Student: The target is an isochorismatase-like domain-containing protein from Darwinula stevensoni: MARKYALLVIDMQHRFRGMAESMGIIPRVVKLVKHCHEMGVPVVFTQHHDVRGSGSKVLEWWNDPIIKGSEDWELLPEMKEVLDPEKDIRIQEKTKYDSFFKTELEEELRSLGVNAVVVVGAMTNLCCETTARSAFCRDFDVVFLEDGNATMDAKYHEATLLNLGVGFAKIMTAAECENIFQ

The starting minibinder has 66 residues: MSKFYRLFLENQLSELRDFLLKNRGDAEKQRAAYEKLRAIFKNYLGDDFPEAERRLNAVYRKYGDV

Here is the predicted structure of the unmutated complex.
Amino acid sequence: MARKYALLVIDMQHRFRGMAESMGIIPRVVKLVKHCHEMGVPVVFTQHHDVRGSGSKVLEWWNDPIIKGSEDWELLPEMKEVLDPEKDIRIQEKTKYDSFFKTELEEELRSLGVNAVVVVGAMTNLCCETTARSAFCRDFDVVFLEDGNATMDAKYHEATLLNLGVGFAKIMTAAECENIFQ
Amino acid sequence: MSKFYRLFLENQLSELRDFLLKNRGDAEKQRAAYEKLRAIFKNYLGDDFPEAERRLNAVYRKYGDV
């Protein structure tokens, strides 16, 4: 079966700007989104939020909610600039690290005939890693970009790459990834 | 400062310390790393920047070639 990819741009929101900048991923993600548009590859943007009183362990753990509609919740300006409101998919009901959990993500991907995902965004070892593992368990092929994801510390980042590469995902650079869409 | 921002700050300072130690003898490379991180802290940490800057400067003084 030929692979049909979608790009998953995970939680590129104001709350995560510091680590996105520290690891230099913003311009790489912008370039890759534009390339996906040119190649007819579906692009998905996720946005995490928290609901006070929901009992979420993510909210409990961090005790610093991202409120839907707040500045922290909004996509980074660079993402808004490249987002195509007519073609791109937005997953805005995400409340856990796993972008699939109680969202329309799987249904959206299946309806497009997607069987492979490329993961970029924030944070490497939390939302990005959890989404990658969940995609694998749902029988998607997974590509995880070593220079398209960011987190608080390089050690967390490298640990995720090591573990995902063993049994979940093909680890690539963004430059290598541009060559897989045909 | 929330747990989220505190962990970001602490992890970035630890990473800078390791970078400074690895790059003994290259003060220009050390300074570039310091200035990049300082700019990120200033733009990202808001009202917590004065504390973050004090800790950043302490790391730079202790482990850098300055």
């Amino acid at each position: 079966m030929a692979r049909k990819y979608a790009l998953l741009v995970i939680d590129m929101q104001h709350r995560f700007r510091g680590m996105a900048e520290s690891m230099g991923i913003i311009p790489r993600v912008v370039k890759l989104v534009k390339h996906c548009h040119e190649m007819g590859v579906p692009v998905v943007f996720t946005q995490h939020h928290d609901v006070r009183g929901s009992g979420s362990k993510v909210l409990e753990w961090w005790n610093d909610p991202i409120i839907k509609g707040s500045e922290d919740w909004e996509l980074l300006p660079e993402m808004k600039e490249v987002l195509d409101p007519e073609k791109d998919i937005r997953i805005q009901e995400k409340t856990k690290y796993d972008s699939f959990f109680k969202t329309e993500l799987e249904e959206e991907l299946r309806s497009l005939g997607v069987n492979a995902v490329v993961v970029v965004g924030a944070m490497t070892n939390l939302c990005c890693e959890t989404t990658a593992r969940s995609a694998f368990c749902r029988d998607f092929d997974v590509v995880f970009l070593e220079d398209g994801n960011a987190t608080m510390d390089a050690k967390y980042h490298e640990a995720t790459l090591l573990n995902l590469g063993v049994g979940f995902a093909k680890i690539m650079t963004a430059a290598e990834c541009e060559n897989i869409f045909q | 400062m929330s747990k989220f921002y505190r962990l970001f700050l602490e992890n970035q300072l630890s990473e800078l310390r390791d970078f400074l130690l690895k790059n003994r003898g290259d003060a220009e490379k050390q300074r570039a790393a310091y200035e990049k991180l300082r700019a990120i802290f200033k733009n990202y940490l808001g009202d917590d920047f004065p504390e973050a800057e004090r800790r950043l400067n302490a790391v730079y003084r202790k482990y850098g070639d300055v």

Where do they meet?

Tutor: The binder's first helix lies against target Phe16, Met19, Trp62, Met123 and Met152, reaching Asp153. Its second helix crosses target Arg15, Arg17, Gly18, Glu21 and Ser22. All structures and outcomes here are computed, not measured.

Student: Which way does binding move with asparagine in place of the binder's Lys3 and tryptophan in place of Tyr44?

Tutor: Downward, in the prediction. Asn3 only grazes target Trp62, where lysine rested. Trp44 keeps tyrosine's neighbors, but its hydrogen bonding moves from the backbone of target Arg15 to His14. Either mutation could be responsible.

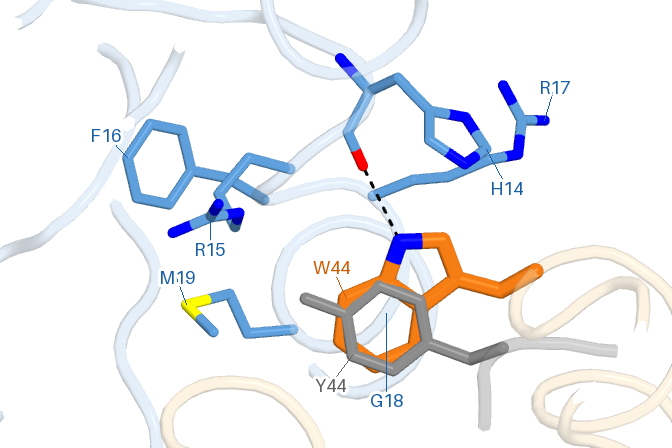
Tryptophan in place of Tyr44 near target His14, Arg15 and Arg17, with the old side chain gray, the new orange and the target blue. The close-ups each come from a single predicted structure, whose polar contacts are dashed; the text follows the consensus of the predictions, so the two can differ.

Student: Does methionine in place of Leu7 cost us anything?

Tutor: No, it gains predicted binding and becomes the parent sequence for further mutations. Both side chains touch target Trp62 and Met152, so contacts don't explain the gain; flexible methionine may fit more snugly.

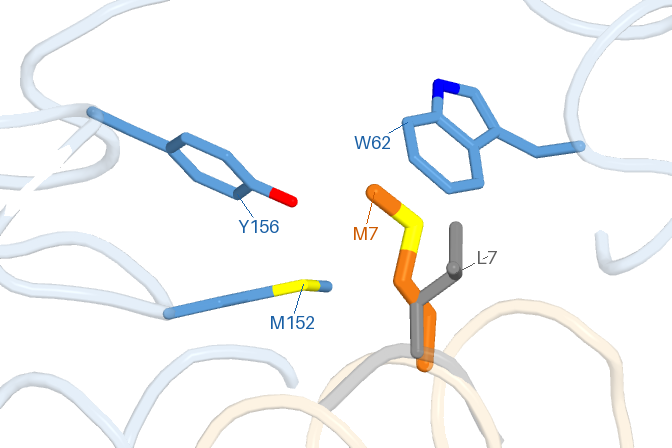
Methionine in place of Leu7, with target Trp62 and Met152.

Student: Should methionine in place of Phe4, with serine in place of Asn11, bind worse than the parent sequence?

Tutor: Yes, worse is expected. Phe4 nestles among target Arg15, Phe16, Met19, Trp62, Met123 and Met152; methionine misses Arg15 and Met152. Ser11 trades asparagine's hydrogen bond to target Tyr156 for bonds to Asp153 and the Met152 backbone.

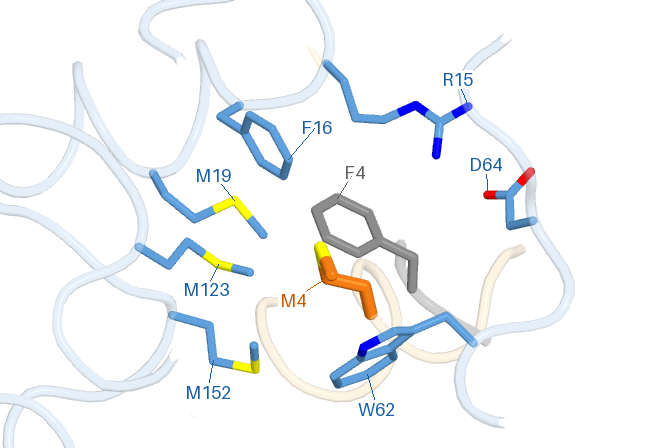
Methionine in place of Phe4, with target Arg15, Trp62 and Met152.

Student: Briefly: methionine in place of Phe4, plus glutamine in place of Ile40?

Tutor: Predicted binding is greatly impaired. Met4 misses the same partners, and polar Gln40 finds no lasting contact where isoleucine covered target Gly18, Glu21 and Ser22.

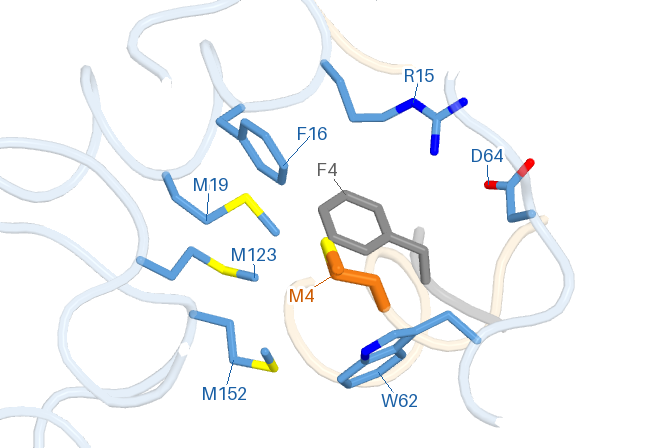
Methionine in place of Phe4, with target Phe16, Met19 and Met123.

Student: Does methionine in place of Phe4 alone make a weaker or stronger partner?

Tutor: Much weaker, the prediction says. Losing the ring, with its reach to target Arg15 and Met152, evidently suffices. The drop was smaller with Ser11 present, suggesting that serine helps.

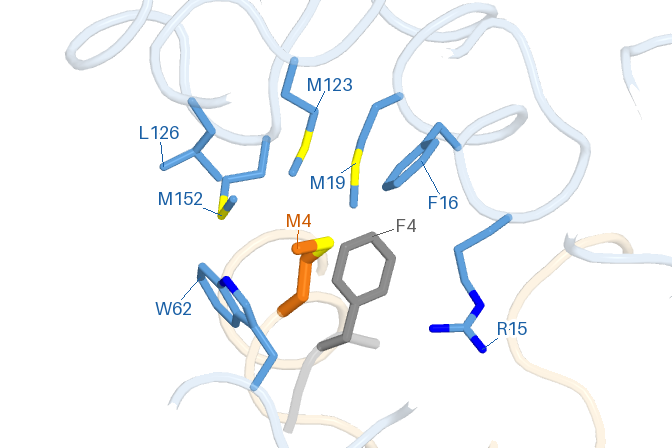
Methionine in place of Phe4, with target Arg15, Met123 and Met152.

Student: Serine in place of Asn11, with tyrosine in place of Leu45, would impair recognition. True?

Tutor: Not true; predicted recognition improves, and both join the parent sequence. Ser11 gives up target Tyr156 and hydrogen-bonds to the Met152 backbone, while the binder's N-terminal end gains bonds to target Asp64 and Asp72. Neither residue at position 45 holds a target contact, but the credit cannot be divided.

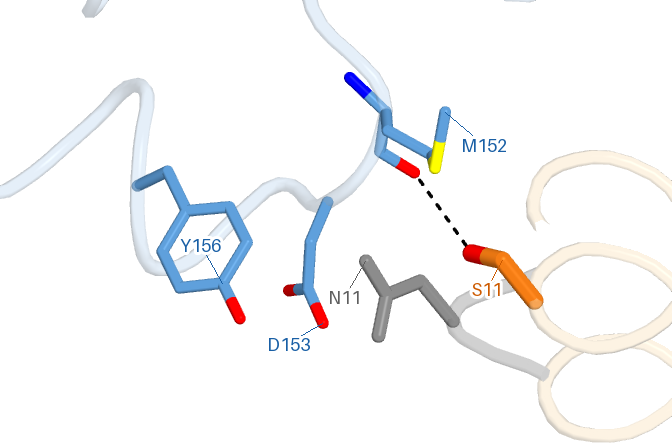
Serine in place of Asn11, with target Met152, Asp153 and Tyr156.

Student: Where does binding go with valine in place of Met7 and lysine in place of Asn43?

Tutor: Sharply downward, as modelled. Short valine keeps target Met152 but loses Trp62. Lys43 turns a hydrogen bond with target Glu21 into a salt bridge, yet sits near the positive Arg17. Lost packing and repulsion could both contribute.

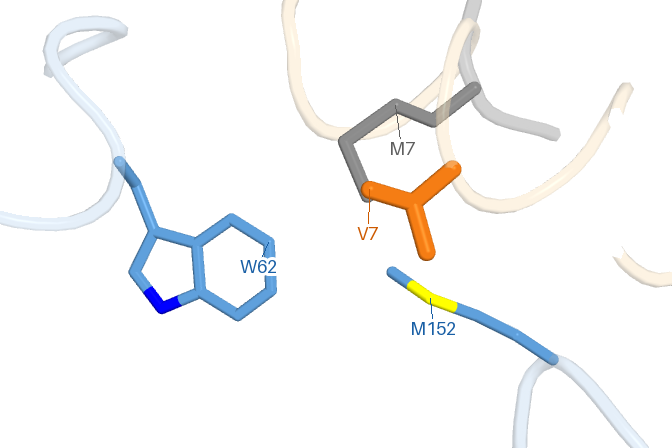
Valine in place of Met7, with target Trp62 and Met152.

Student: Is there a cost to tryptophan in place of Phe8?

Tutor: Yes, much predicted binding is lost. Both rings touch target Gly18, Met19 and Met152, but the binder's new N-terminal bonds to target Asp64 and Asp72 disappear. Perhaps the larger ring disturbs how the helix sits.

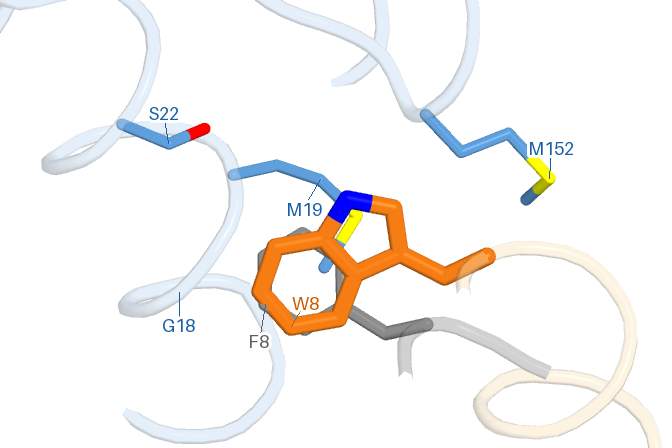
Tryptophan in place of Phe8, with target Gly18, Met19 and Met152.

Student: Should tyrosine in place of Lys3, with leucine in place of Phe8, bind worse?

Tutor: Yes, far worse in the prediction. Lys3 lay against target Asp64, and Phe8 against Gly18, Met19 and Met152. This variant cannot be placed reliably, so its contacts are unknown.

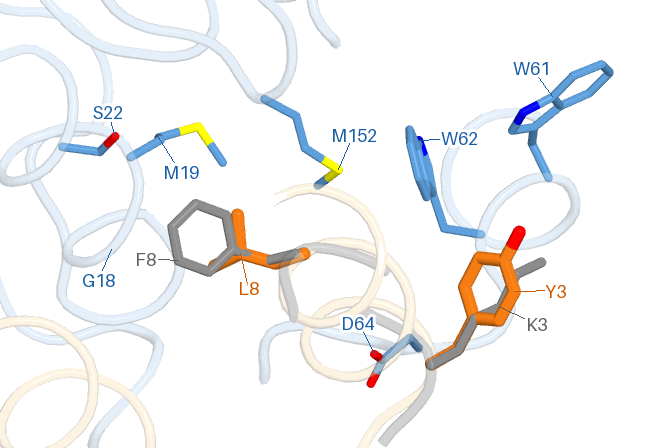
Tyrosine in place of Lys3 and leucine in place of Phe8, laid onto the parent sequence's pose near target Met19, Asp64 and Met152.

Student: In short, glutamine in place of Glu15 and valine in place of Ala52?

Tutor: Predicted binding improves, and both enter the parent sequence. The binder's Glu15 put negative charge beside target Asp153; neutral glutamine rests against it and hydrogen-bonds to the Ala154 backbone. Relieved repulsion is plausible, though Val52, off the interface in the third helix, may contribute.

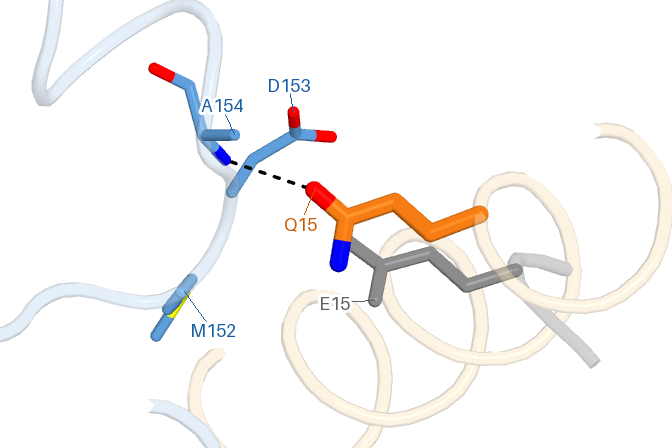
Glutamine in place of Glu15, with target Asp153 and Ala154.

Student: Weaker or stronger with alanine in place of Lys36?

Tutor: Apparently neither, by prediction, so the lysine stays. It only brushes target Glu21 and Ser22, so alanine, which makes no lasting contact, probably sacrifices little.

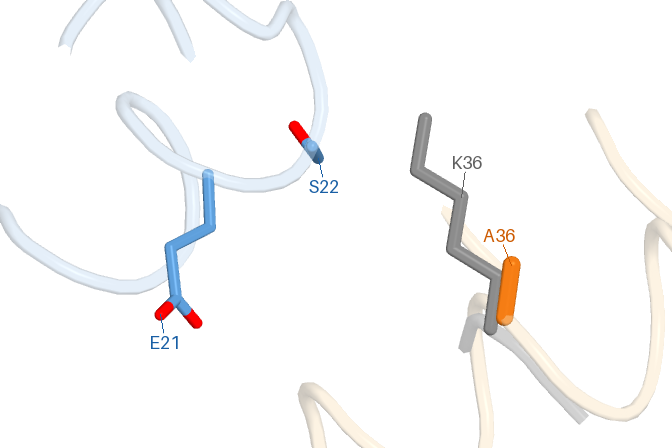
Alanine in place of Lys36, with target Glu21 and Ser22.

Student: Tyrosine in place of Phe4, with leucine in place of Phe8, would hurt recognition. True?

Tutor: True, predicted recognition suffers badly, and no dependable pose emerges. Both phenylalanines touched target Met19 and Met152. A hydroxyl may suit that greasy patch poorly, but leucine at position 8 is common to both unplaced variants.

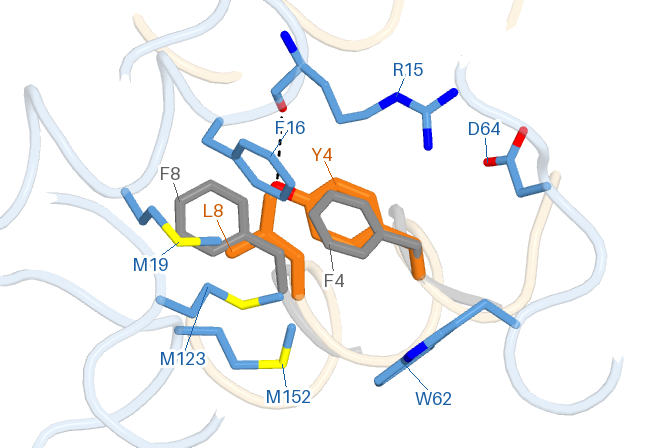
Tyrosine in place of Phe4 and leucine in place of Phe8, with target Phe16, Met19 and Met152.

Student: Which direction with leucine in place of Phe4 and glutamate in place of Ile40?

Tutor: Steeply downward in the model, and the binder shifts. Leu4 loses target Arg15, while Glu40 replaces isoleucine's packing with a negative charge near target Glu21. Both plausibly hurt.

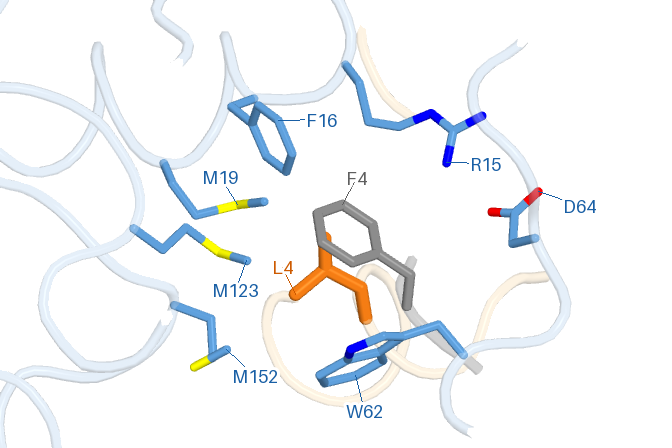
Leucine in place of Phe4, with target Arg15, Phe16 and Trp62.

Student: Do lysine in place of Tyr5 and leucine in place of Met7 cost anything?

Tutor: Yes, predicted binding is lost. Tyr5 leaned on target Arg15 and hydrogen-bonded to it; lysine, positive like arginine, does neither. Leu7 still touches target Trp62 and Met152, but undoes an earlier gain.

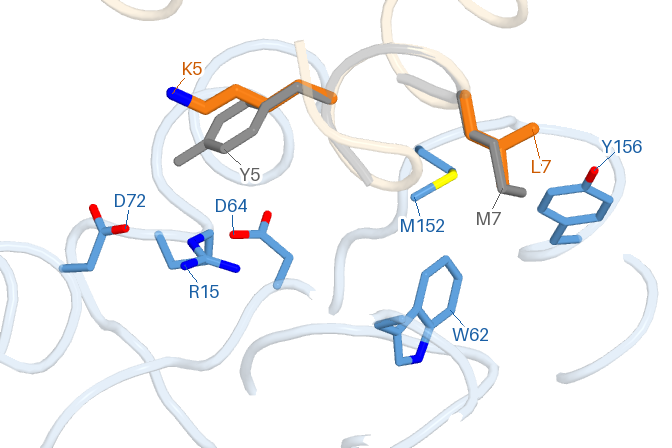
Lysine in place of Tyr5 and leucine in place of Met7, with target Arg15, Trp62 and Met152.

Student: Should leucine in place of Ile40, with histidine in place of Tyr44, bind worse?

Tutor: Yes, it is expected to trail the parent sequence. Leu40 keeps target Glu21 and Ser22 but loses Gly18. His44 keeps only target Gly18, giving up Arg17 and Arg15 with its backbone hydrogen bond. The second helix seems to grip less well.

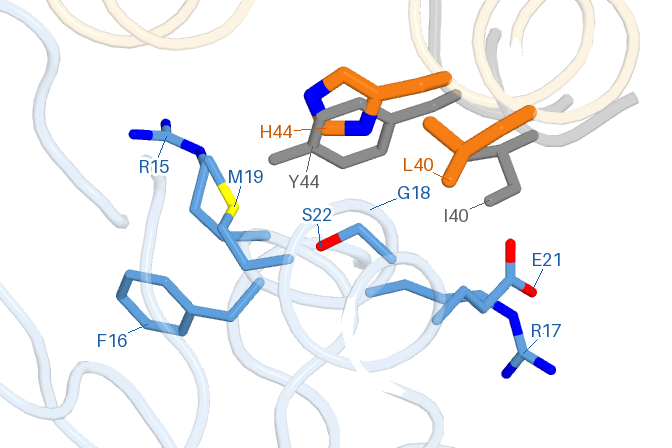
Leucine in place of Ile40 and histidine in place of Tyr44, with target Arg15, Arg17, Gly18 and Glu21.

Student: Briefly: tryptophan in place of Phe4 and threonine in place of Ile40?

Tutor: Predicted binding is impaired. Trp4 keeps phenylalanine's partners, although the binder's Tyr5 lets go of target Arg15. Thr40 still touches target Gly18 and hydrogen-bonds to Glu21, but no longer packs against Glu21 or Ser22. The effects cannot be separated.

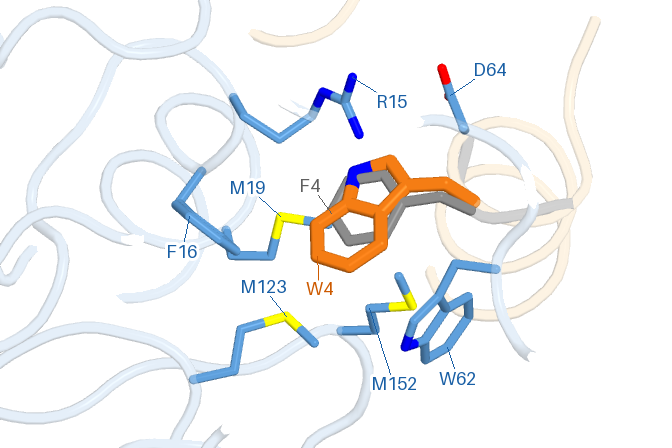
Tryptophan in place of Phe4, with target Arg15, Trp62 and Met152.

Student: Which design comes out best?

Tutor: The one carrying Met7, Ser11, Gln15, Tyr45 and Val52, predicted to bind far better than the start, with a confidently modelled interface: MSKFYRMFLESQLSQLRDFLLKNRGDAEKQRAAYEKLRAIFKNYYGDDFPEVERRLNAVYRKYGDV

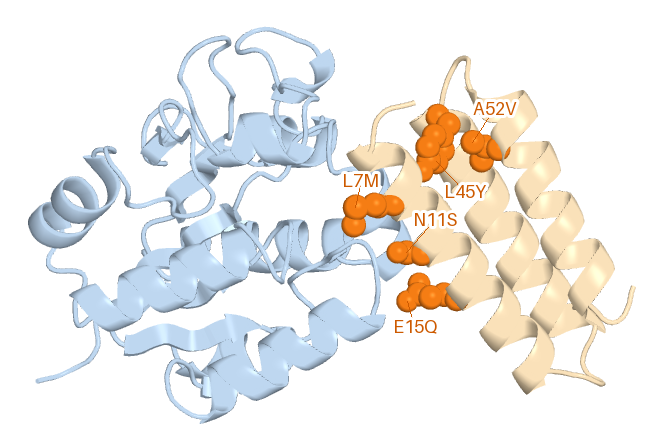
The final complex, with the target pale blue, the binder pale orange and mutated side chains as orange spheres.

Student: So what does this target want from a binder?

Tutor: The predictions favor a hydrophobic core of binder Phe4, Met7 and Phe8 against target Met19, Trp62 and Met152, with Phe4 also reaching Phe16 and Met123. Near target Asp153, they favor neutral polar side chains, binder Ser11 and Gln15. They also favor keeping Tyr5 and Tyr44 against target Arg15, and Ile40 over target Gly18, Glu21 and Ser22, though this evidence comes from paired mutations. The binder's Lys36 appears dispensable. They disfavor resizing either phenylalanine, shortening position 7, and putting negative charge beside target Glu21 or Asp153.